# Editing a minibinder against a Streptomycetaceae HEAT repeat protein

The surface covered by this binder was a largely nonpolar stretch of helices, bordered by polar and charged side chains, on a HEAT repeat domain-containing protein from Streptomycetaceae. The 64-residue minibinder laid its second and third helices across it.

Target sequence, possibly one domain of the protein: MIAADAHLPITLLDDPDPGIREVAAYALAAASSRAGEISAALHARFRVEDHARVRAGMLLAIAQLAREHRHEDATAFTRALWSDPARPAEVRVGAALGWLCQVDDPVPDTLRTTIEESVTPELCRLLSPSPWMRQVDDRGAEGLPHTLWQMLDPDTWPGPPEPVF

Starting binder: MSIKEKVEEIKEELGDDPEDMNEYLKEMIKLYNKIEDSKESDELFEEIVVYIDVFMERLDELSQ

This is the structural model for those sequences.
Amino acid sequence: MIAADAHLPITLLDDPDPGIREVAAYALAAASSRAGEISAALHARFRVEDHARVRAGMLLAIAQLAREHRHEDATAFTRALWSDPARPAEVRVGAALGWLCQVDDPVPDTLRTTIEESVTPELCRLLSPSPWMRQVDDRGAEGLPHTLWQMLDPDTWPGPPEPVF
Amino acid sequence: MSIKEKVEEIKEELGDDPEDMNEYLKEMIKLYNKIEDSKESDELFEEIVVYIDVFMERLDELSQ
């Protein structure tokens, strides 16, 4: 056994197939062990990920792991991304969702503005096939706006719904 | 089938070759990406998560 085998299956985050990277990120975020190693690998892959839907998925996976371990760095990390207007829409929205999953306090007005500016029908279609949307919502392109509405207006609901991830 | 039953079934079927284990996992992921949202796809995703946990445990055992 060599050291390279010890990093399996985490190395699937670097597979040439974006469909494998995306599902691996979502599944690894649910793993019961090696959270620190998985988080480090997700961060490394996020920095080089060229596929927009997979990039958003990496952020959601990072937030899932941070929520379980209550990482303050992941809260600041996701906030820096959704608040940066130079970032593409899938990064800003993925980071906003990730931040909302980690924090219970009132939603900042700037986050609401970010969502209003960044969520378009095109983004909804981009993200709807992702494994995390398949797990949290019952329908296609309407899933993302519905999930966001529930999270942004907690006073309308008994509490914000959590994404499956 | 219960999660515990899935874990035991996977443990009985795992070999000692990490590359073969990894290729099987990739094939499960490819299948998940091909099938439509359904009870079957949800069950397959659960199997993938369980498989990852068992796989990582086996690698820890092999490294000892």
């Amino acid at each position: 056994m060599i050291a390279a085998d010890a990093h399996l299956p985490i190395t699937l985050l670097d597979d040439p197939d974006p469909g494998i990277r995306e599902v691996a990120a979502y599944a690894l975020a649910a793993a019961s062990s090696r959270a620190g190693e998985i988080s480090a690998a997700l961060h490394a892959r996020f920095r080089v990920e060229d596929h927009a839907r997979v990039r958003a998925g990496m952020l959601l996976a990072i937030a899932q792991l941070a929520r379980e371990h209550r990482h303050e760095d992941a809260t600041a990390f996701t906030r820096a991304l959704w608040s940066d207007p130079a970032r593409p829409a899938e990064v800003r929205v993925g980071a906003a969702l990730g931040w909302l999953c980690q924090v219970d306090d009132p939603v900042p007005d700037t986050l609401r503005t970010t969502i209003e500016e960044s969520v378009t029908p095109e983004l909804c279609r981009l993200l709807s096939p992702s494994p995390w949307m398949r797990q949290v919502d019952d329908r296609g392109a309407e899933g993302l706006p519905h999930t966001l509405w529930q999270m942004l207006d907690p006073d309308t609901w008994p509490g914000p719904p959590e994404p499956v991830f | 089938m219960s999660i515990k039953e899935k874990v035991e079934e996977i443990k009985e079927e795992l070999g000692d070759d990490p590359e073969d284990m990894n290729e099987y996992l990739k094939e499960m992921i490819k299948l998940y990406n091909k099938i439509e949202d359904s009870k079957e796809s949800d069950e397959l995703f659960e199997e993938i998560v369980v498989y990852i946990d068992v796989f990582m445990e086996r690698l820890d055992e092999l490294s000892q």

Target residues L8, P9, L12, I20, V23 and A27 formed the middle of the patch, with D15, S32, R34 and R134 around it. All structures and binding effects described here came from computation, not experiment. Each candidate was made from the best design so far, called the parent, and compared with it.

## Candidate 1

The edit was P to I at position 18, in the second helix, where proline rested against target M1 and D5. The candidate ranked worse than the parent. Isoleucine met target H7 instead, and binder N22 lost its contact with target L8. Proline's rigid ring may have helped set the local geometry.

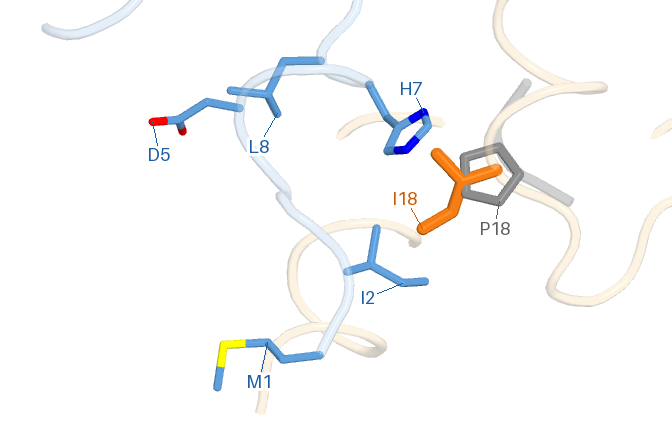
P to I at position 18 near target M1, D5 and H7, with the old side chain gray, the new one orange and target residues blue. Each close-up shows one of several predicted models, with close polar atoms joined by dashes; the discussion ignores those that don't recur across predictions.

## Candidate 2

Three edits came together: L to H at position 25, Y to F at position 32 and N to M at position 33. The leucine had touched target P9 and L12. The tyrosine had lain against target V23, P131 and R134, hydrogen bonding to Q135, and the asparagine had bonded to the backbone of target G19.

This was a far poorer predicted binder, with no reliable placement on the target. A polar histidine on a nonpolar patch or the loss of hydrogen bonding groups could have been responsible.

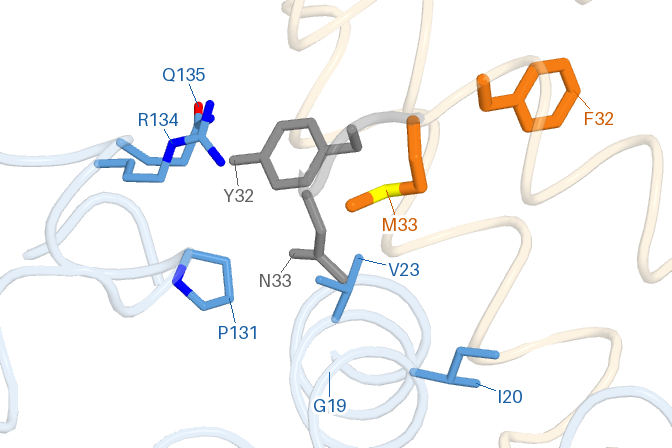
Y to F at position 32 and N to M at position 33, overlaid on the parent's pose near target G19, V23 and Q135.

## Candidate 3

In the third helix, L to K at position 59 replaced a side chain that contacted target L8. The result ranked worse. Lysine only grazed target A3, A4 and R34, suggesting that a useful nonpolar contact had been traded for a charge without a partner.

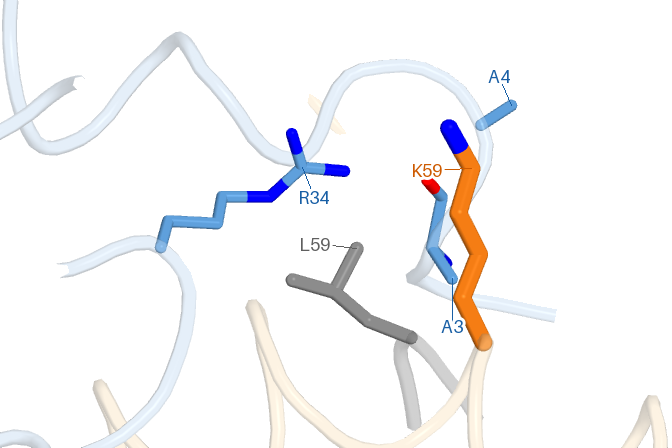
L to K at position 59 near target A3, A4 and R34, with the parent overlaid on the new pose.

## Candidate 4

The edit D to E at position 37 lengthened a binder loop residue that formed a salt bridge with target R134. It gave a far poorer predicted binder. Glutamate found no stable contact, the binder shifted, and its Y32 lost hold of target R134. Because the charge was unchanged, side-chain length or loop shape probably mattered.

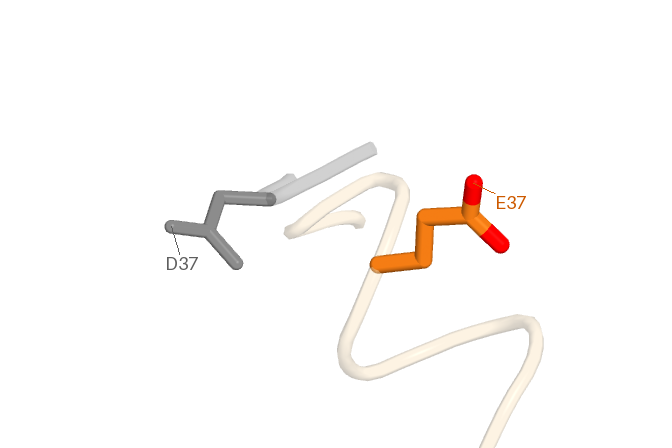
D to E at position 37, with the parent overlaid on the new pose and no target residue near enough to draw.

## Candidate 5

Binder D53 hydrogen bonded to both the backbone and side chain of target S32. With D to I at position 53, the design ranked far worse. Isoleucine made no lasting contact, the pose moved, and binder I35 lost its backbone hydrogen bond to target R134. A branched hydrocarbon seemed ill suited to the polar loop around target S32.

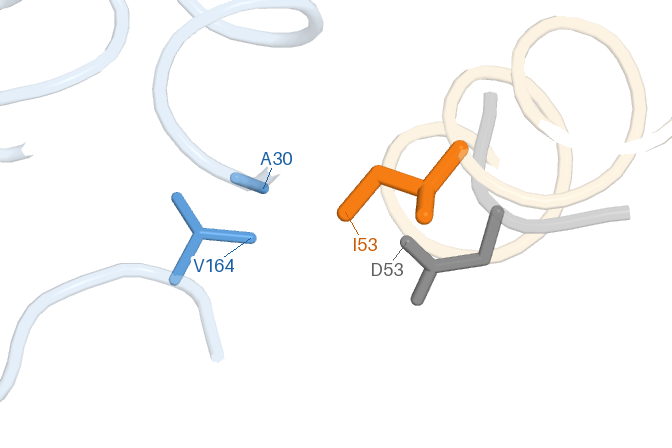
D to I at position 53 near target A30 and V164, with the parent overlaid on the new pose.

## Candidate 6

This candidate combined V to W at position 49, M to D at position 56 and L to K at position 59. On the target, valine had touched A27 and A30, methionine had reached P9, I10, R34 and I38, and leucine had met L8.

The combination ranked far worse. Tryptophan kept only target A30, lysine touched target A6, and aspartate gained a hydrogen bond to target S33 and a salt bridge with R34. These polar links apparently could not repay the lost nonpolar packing. Only the lysine had been tried alone, and it had been unfavorable.

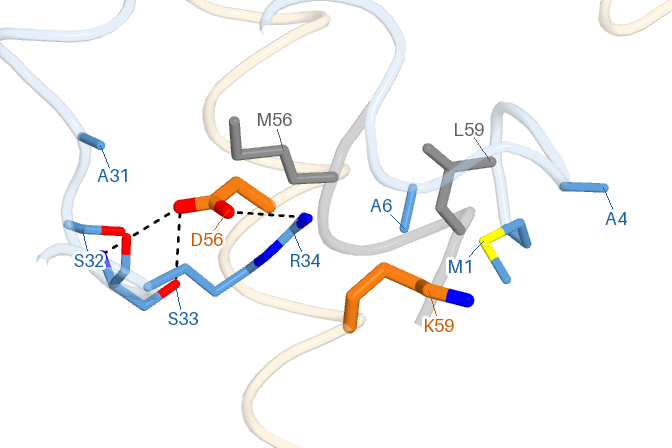
M to D at position 56 and L to K at position 59 near target A6, S33 and R34.

## Candidate 7

The edits were N to E at position 33, D to L at position 37 and D to M at position 42. The original residues had, respectively, bonded to the backbone of target G19, paired with target R134 and brushed target Q135. Predicted binding was far poorer, and no dependable pose emerged. Candidate 4 made position 37 a plausible cause, without clearing the other edits.

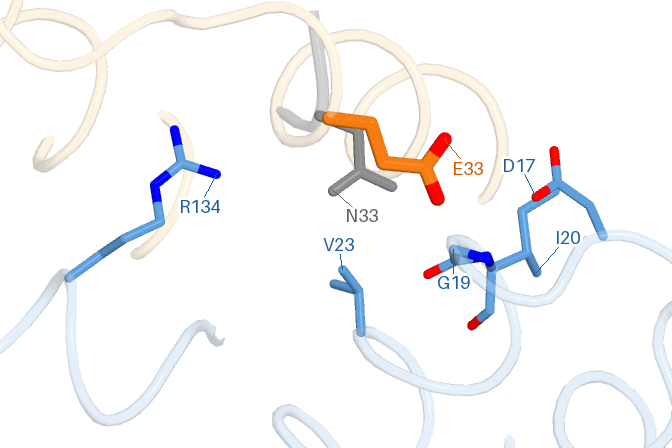
N to E at position 33 near target D17, G19 and I20.

## Candidate 8

Here N to M at position 22 accompanied K to L at position 26 and L to Y at position 62. Asparagine had touched target L8, lysine had lain on target L12 while pairing with D15, and leucine had met target M1.

The candidate ranked worse. Methionine spread over target H7, L8, P9 and L12, the new leucine met target I20, and tyrosine had no consistent partner. Losing the salt bridge may have outweighed the added packing.

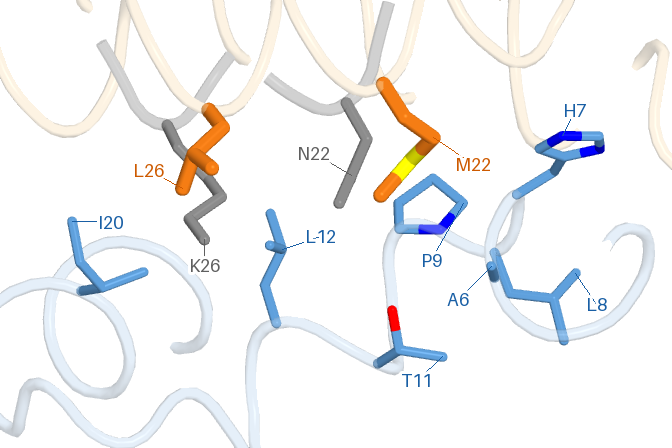
N to M at position 22 and K to L at position 26 near target H7, L8, L12 and I20.

## Candidate 9

The edit Y to D at position 32 removed the ring that lay against target V23, P131 and R134 and bonded to Q135. The design ranked far worse and could not be placed with confidence. A short, charged side chain was probably unable to cover the nonpolar surface of target V23 and P131.

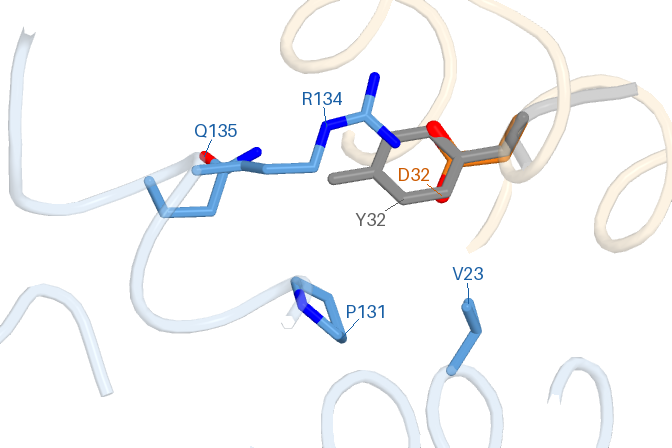
Y to D at position 32, overlaid on the parent's pose near target V23, P131, R134 and Q135.

## Candidate 10

The edits were N to F at position 22, L to M at position 25 and L to M at position 62. Their old target partners were L8 for the first, P9 and L12 for the second, and M1 for the third.

The ranking was essentially unchanged, and the parent stayed. Phenylalanine reached target I2, L8 and L12, binder M25 preserved leucine's contacts, and binder M62 made none that persisted. Gains and losses may have cancelled.

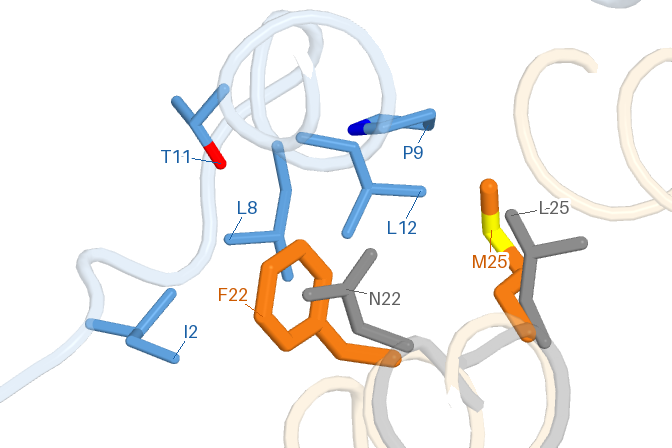
N to F at position 22 and L to M at position 25 near target I2, L8, P9 and L12.

## Candidate 11

With D to L at position 53, the aspartate bonded to target S32 was again replaced. A far poorer predicted binder resulted. Leucine did settle against target A30 and A31, but binder I29 lost target A24. As with isoleucine, a purely nonpolar side chain appeared to be a poor match beside this loop.

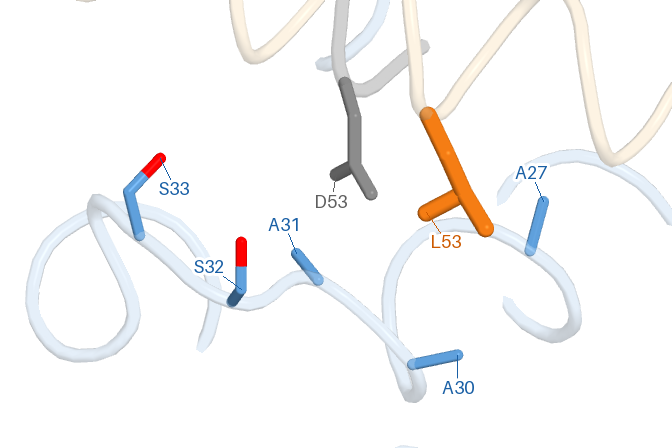
D to L at position 53 near target A30, A31 and S32.

## Candidate 12

The edit D to H at position 53 exchanged the same partner of target S32 for an imidazole ring. This candidate ranked about level with the parent and was not kept. Histidine only skimmed target A31 and S33, while binder V49 and I52 gained contact with target A31. The bonds to target S32 thus seemed dispensable when the replacement was still polar.

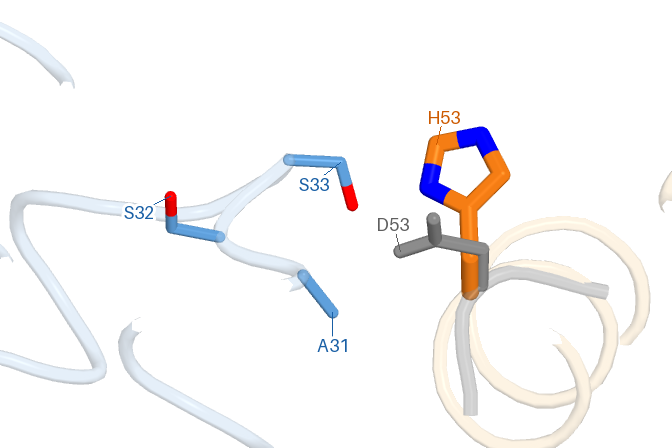
D to H at position 53 near target A31, S32 and S33.

## Candidate 13

This candidate joined P to N at position 18, I to F at position 29 and D to W at position 37. Proline had touched target M1 and D5, isoleucine had nestled among target I20, V23 and A24, and aspartate had paired with target R134.

It ranked far worse, with no trustworthy pose. Phenylalanine may have crowded the interface, but other substitutions at positions 18 and 37 had already been costly alone.

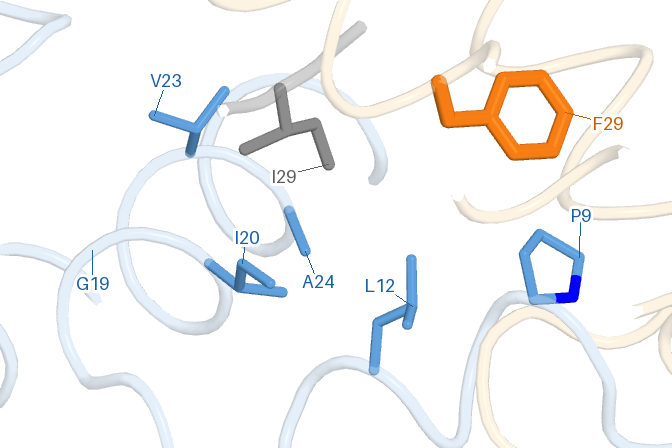
I to F at position 29, overlaid on the parent's pose near target I20, V23 and A24.

## Candidate 14

The edit L to I at position 59 moved the branch point of the side chain touching target L8. The candidate ranked better and became the parent. Isoleucine lay against target A6. Unlike lysine, it kept the position nonpolar and perhaps fitted more snugly, although the contacts alone did not explain the gain.

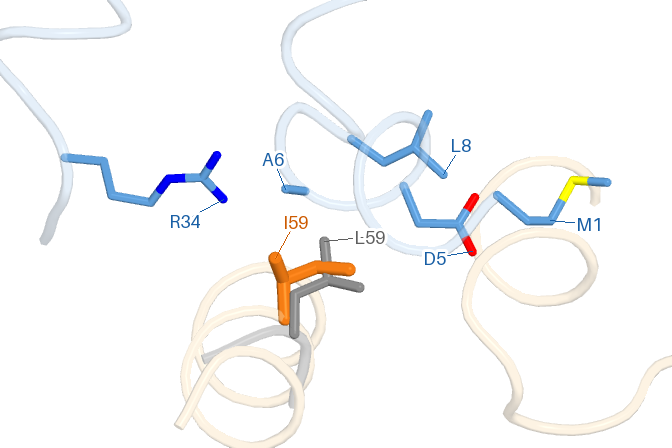
L to I at position 59 near target A6 and L8.

## Candidate 15

The parent, now carrying I59, received N to L at position 22, Y to I at position 24 and S to A at position 41. Asparagine had touched target L8, tyrosine had no regular target contact, and serine had just reached target R134.

This was a better predicted binder, and all three edits were carried forward. Leucine met target L12, while the other two positions remained as detached as before. Binder E19 no longer sat near the like charge of target D5, though that had also happened in poorer candidates. Nonpolar packing and the helix preference of leucine and alanine may have helped, but no edit could be credited individually.

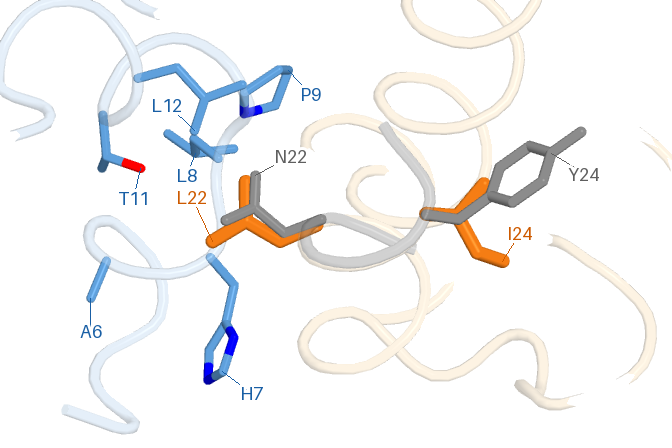
N to L at position 22 and Y to I at position 24, shown with target L8, P9 and L12.

## Candidate 16

In the new parent, M56 rested on target P9, I10 and R34. After M to R at position 56, the design ranked worse and was set aside. Arginine bonded to the backbone of target S33 but lost P9 and I10 and brought its positive charge close to target R34. Lost packing, shared with the earlier aspartate, was a likely cause, perhaps compounded by repulsion.

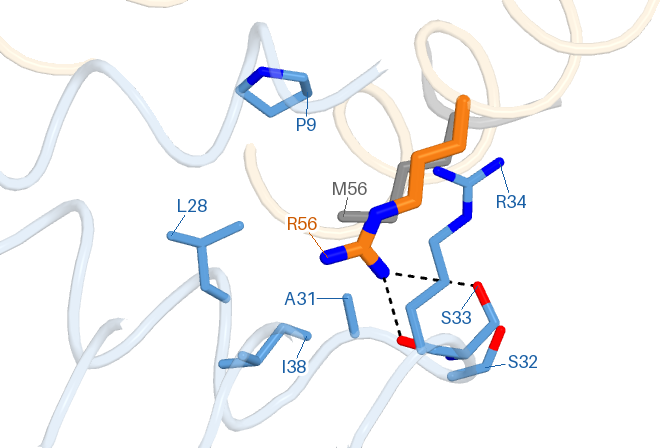
M to R at position 56 near target P9, S33 and R34.

## The resulting design and what the target favored

The best design was candidate 15: MSIKEKVEEIKEELGDDPEDMLEILKEMIKLYNKIEDSKEADELFEEIVVYIDVFMERIDELSQ

It carried L22, I24, A41 and I59, ranked far better than the start and had a confidently predicted interface.

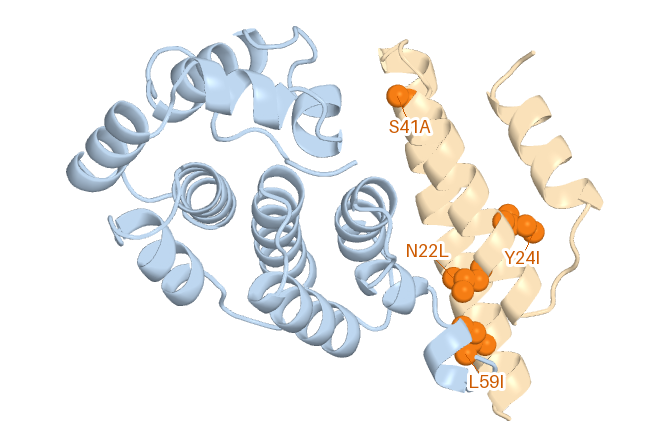
The final complex, with the target pale blue, the binder pale orange and side chains that differ from the start as orange spheres.

The predictions favored a continuous nonpolar binder face. L22, L25 and I29 covered the target from P9 and L12 to A24, with Y32 extending an aromatic ring over target V23 and P131. On the binder's third helix, F45, V49, I52, F55, M56 and I59 completed the face, although positions 45, 52 and 55 were never varied.

Around that face, the predictions favored keeping polar binder residues: K26 opposite target D15, N33 beside target G19, and aspartate or histidine at position 53. The first two were changed only alongside other edits, so their roles were less certain. Aspartate was also preferred at binder position 37, even though its salt bridge was absent from the final model.

The changes to avoid, by these predictions, were charges at binder positions 32, 56 and 59, branched hydrocarbons at 53, and replacement of P18 or D37. Modest edits that preserved the nonpolar center and its polar border suited this target best.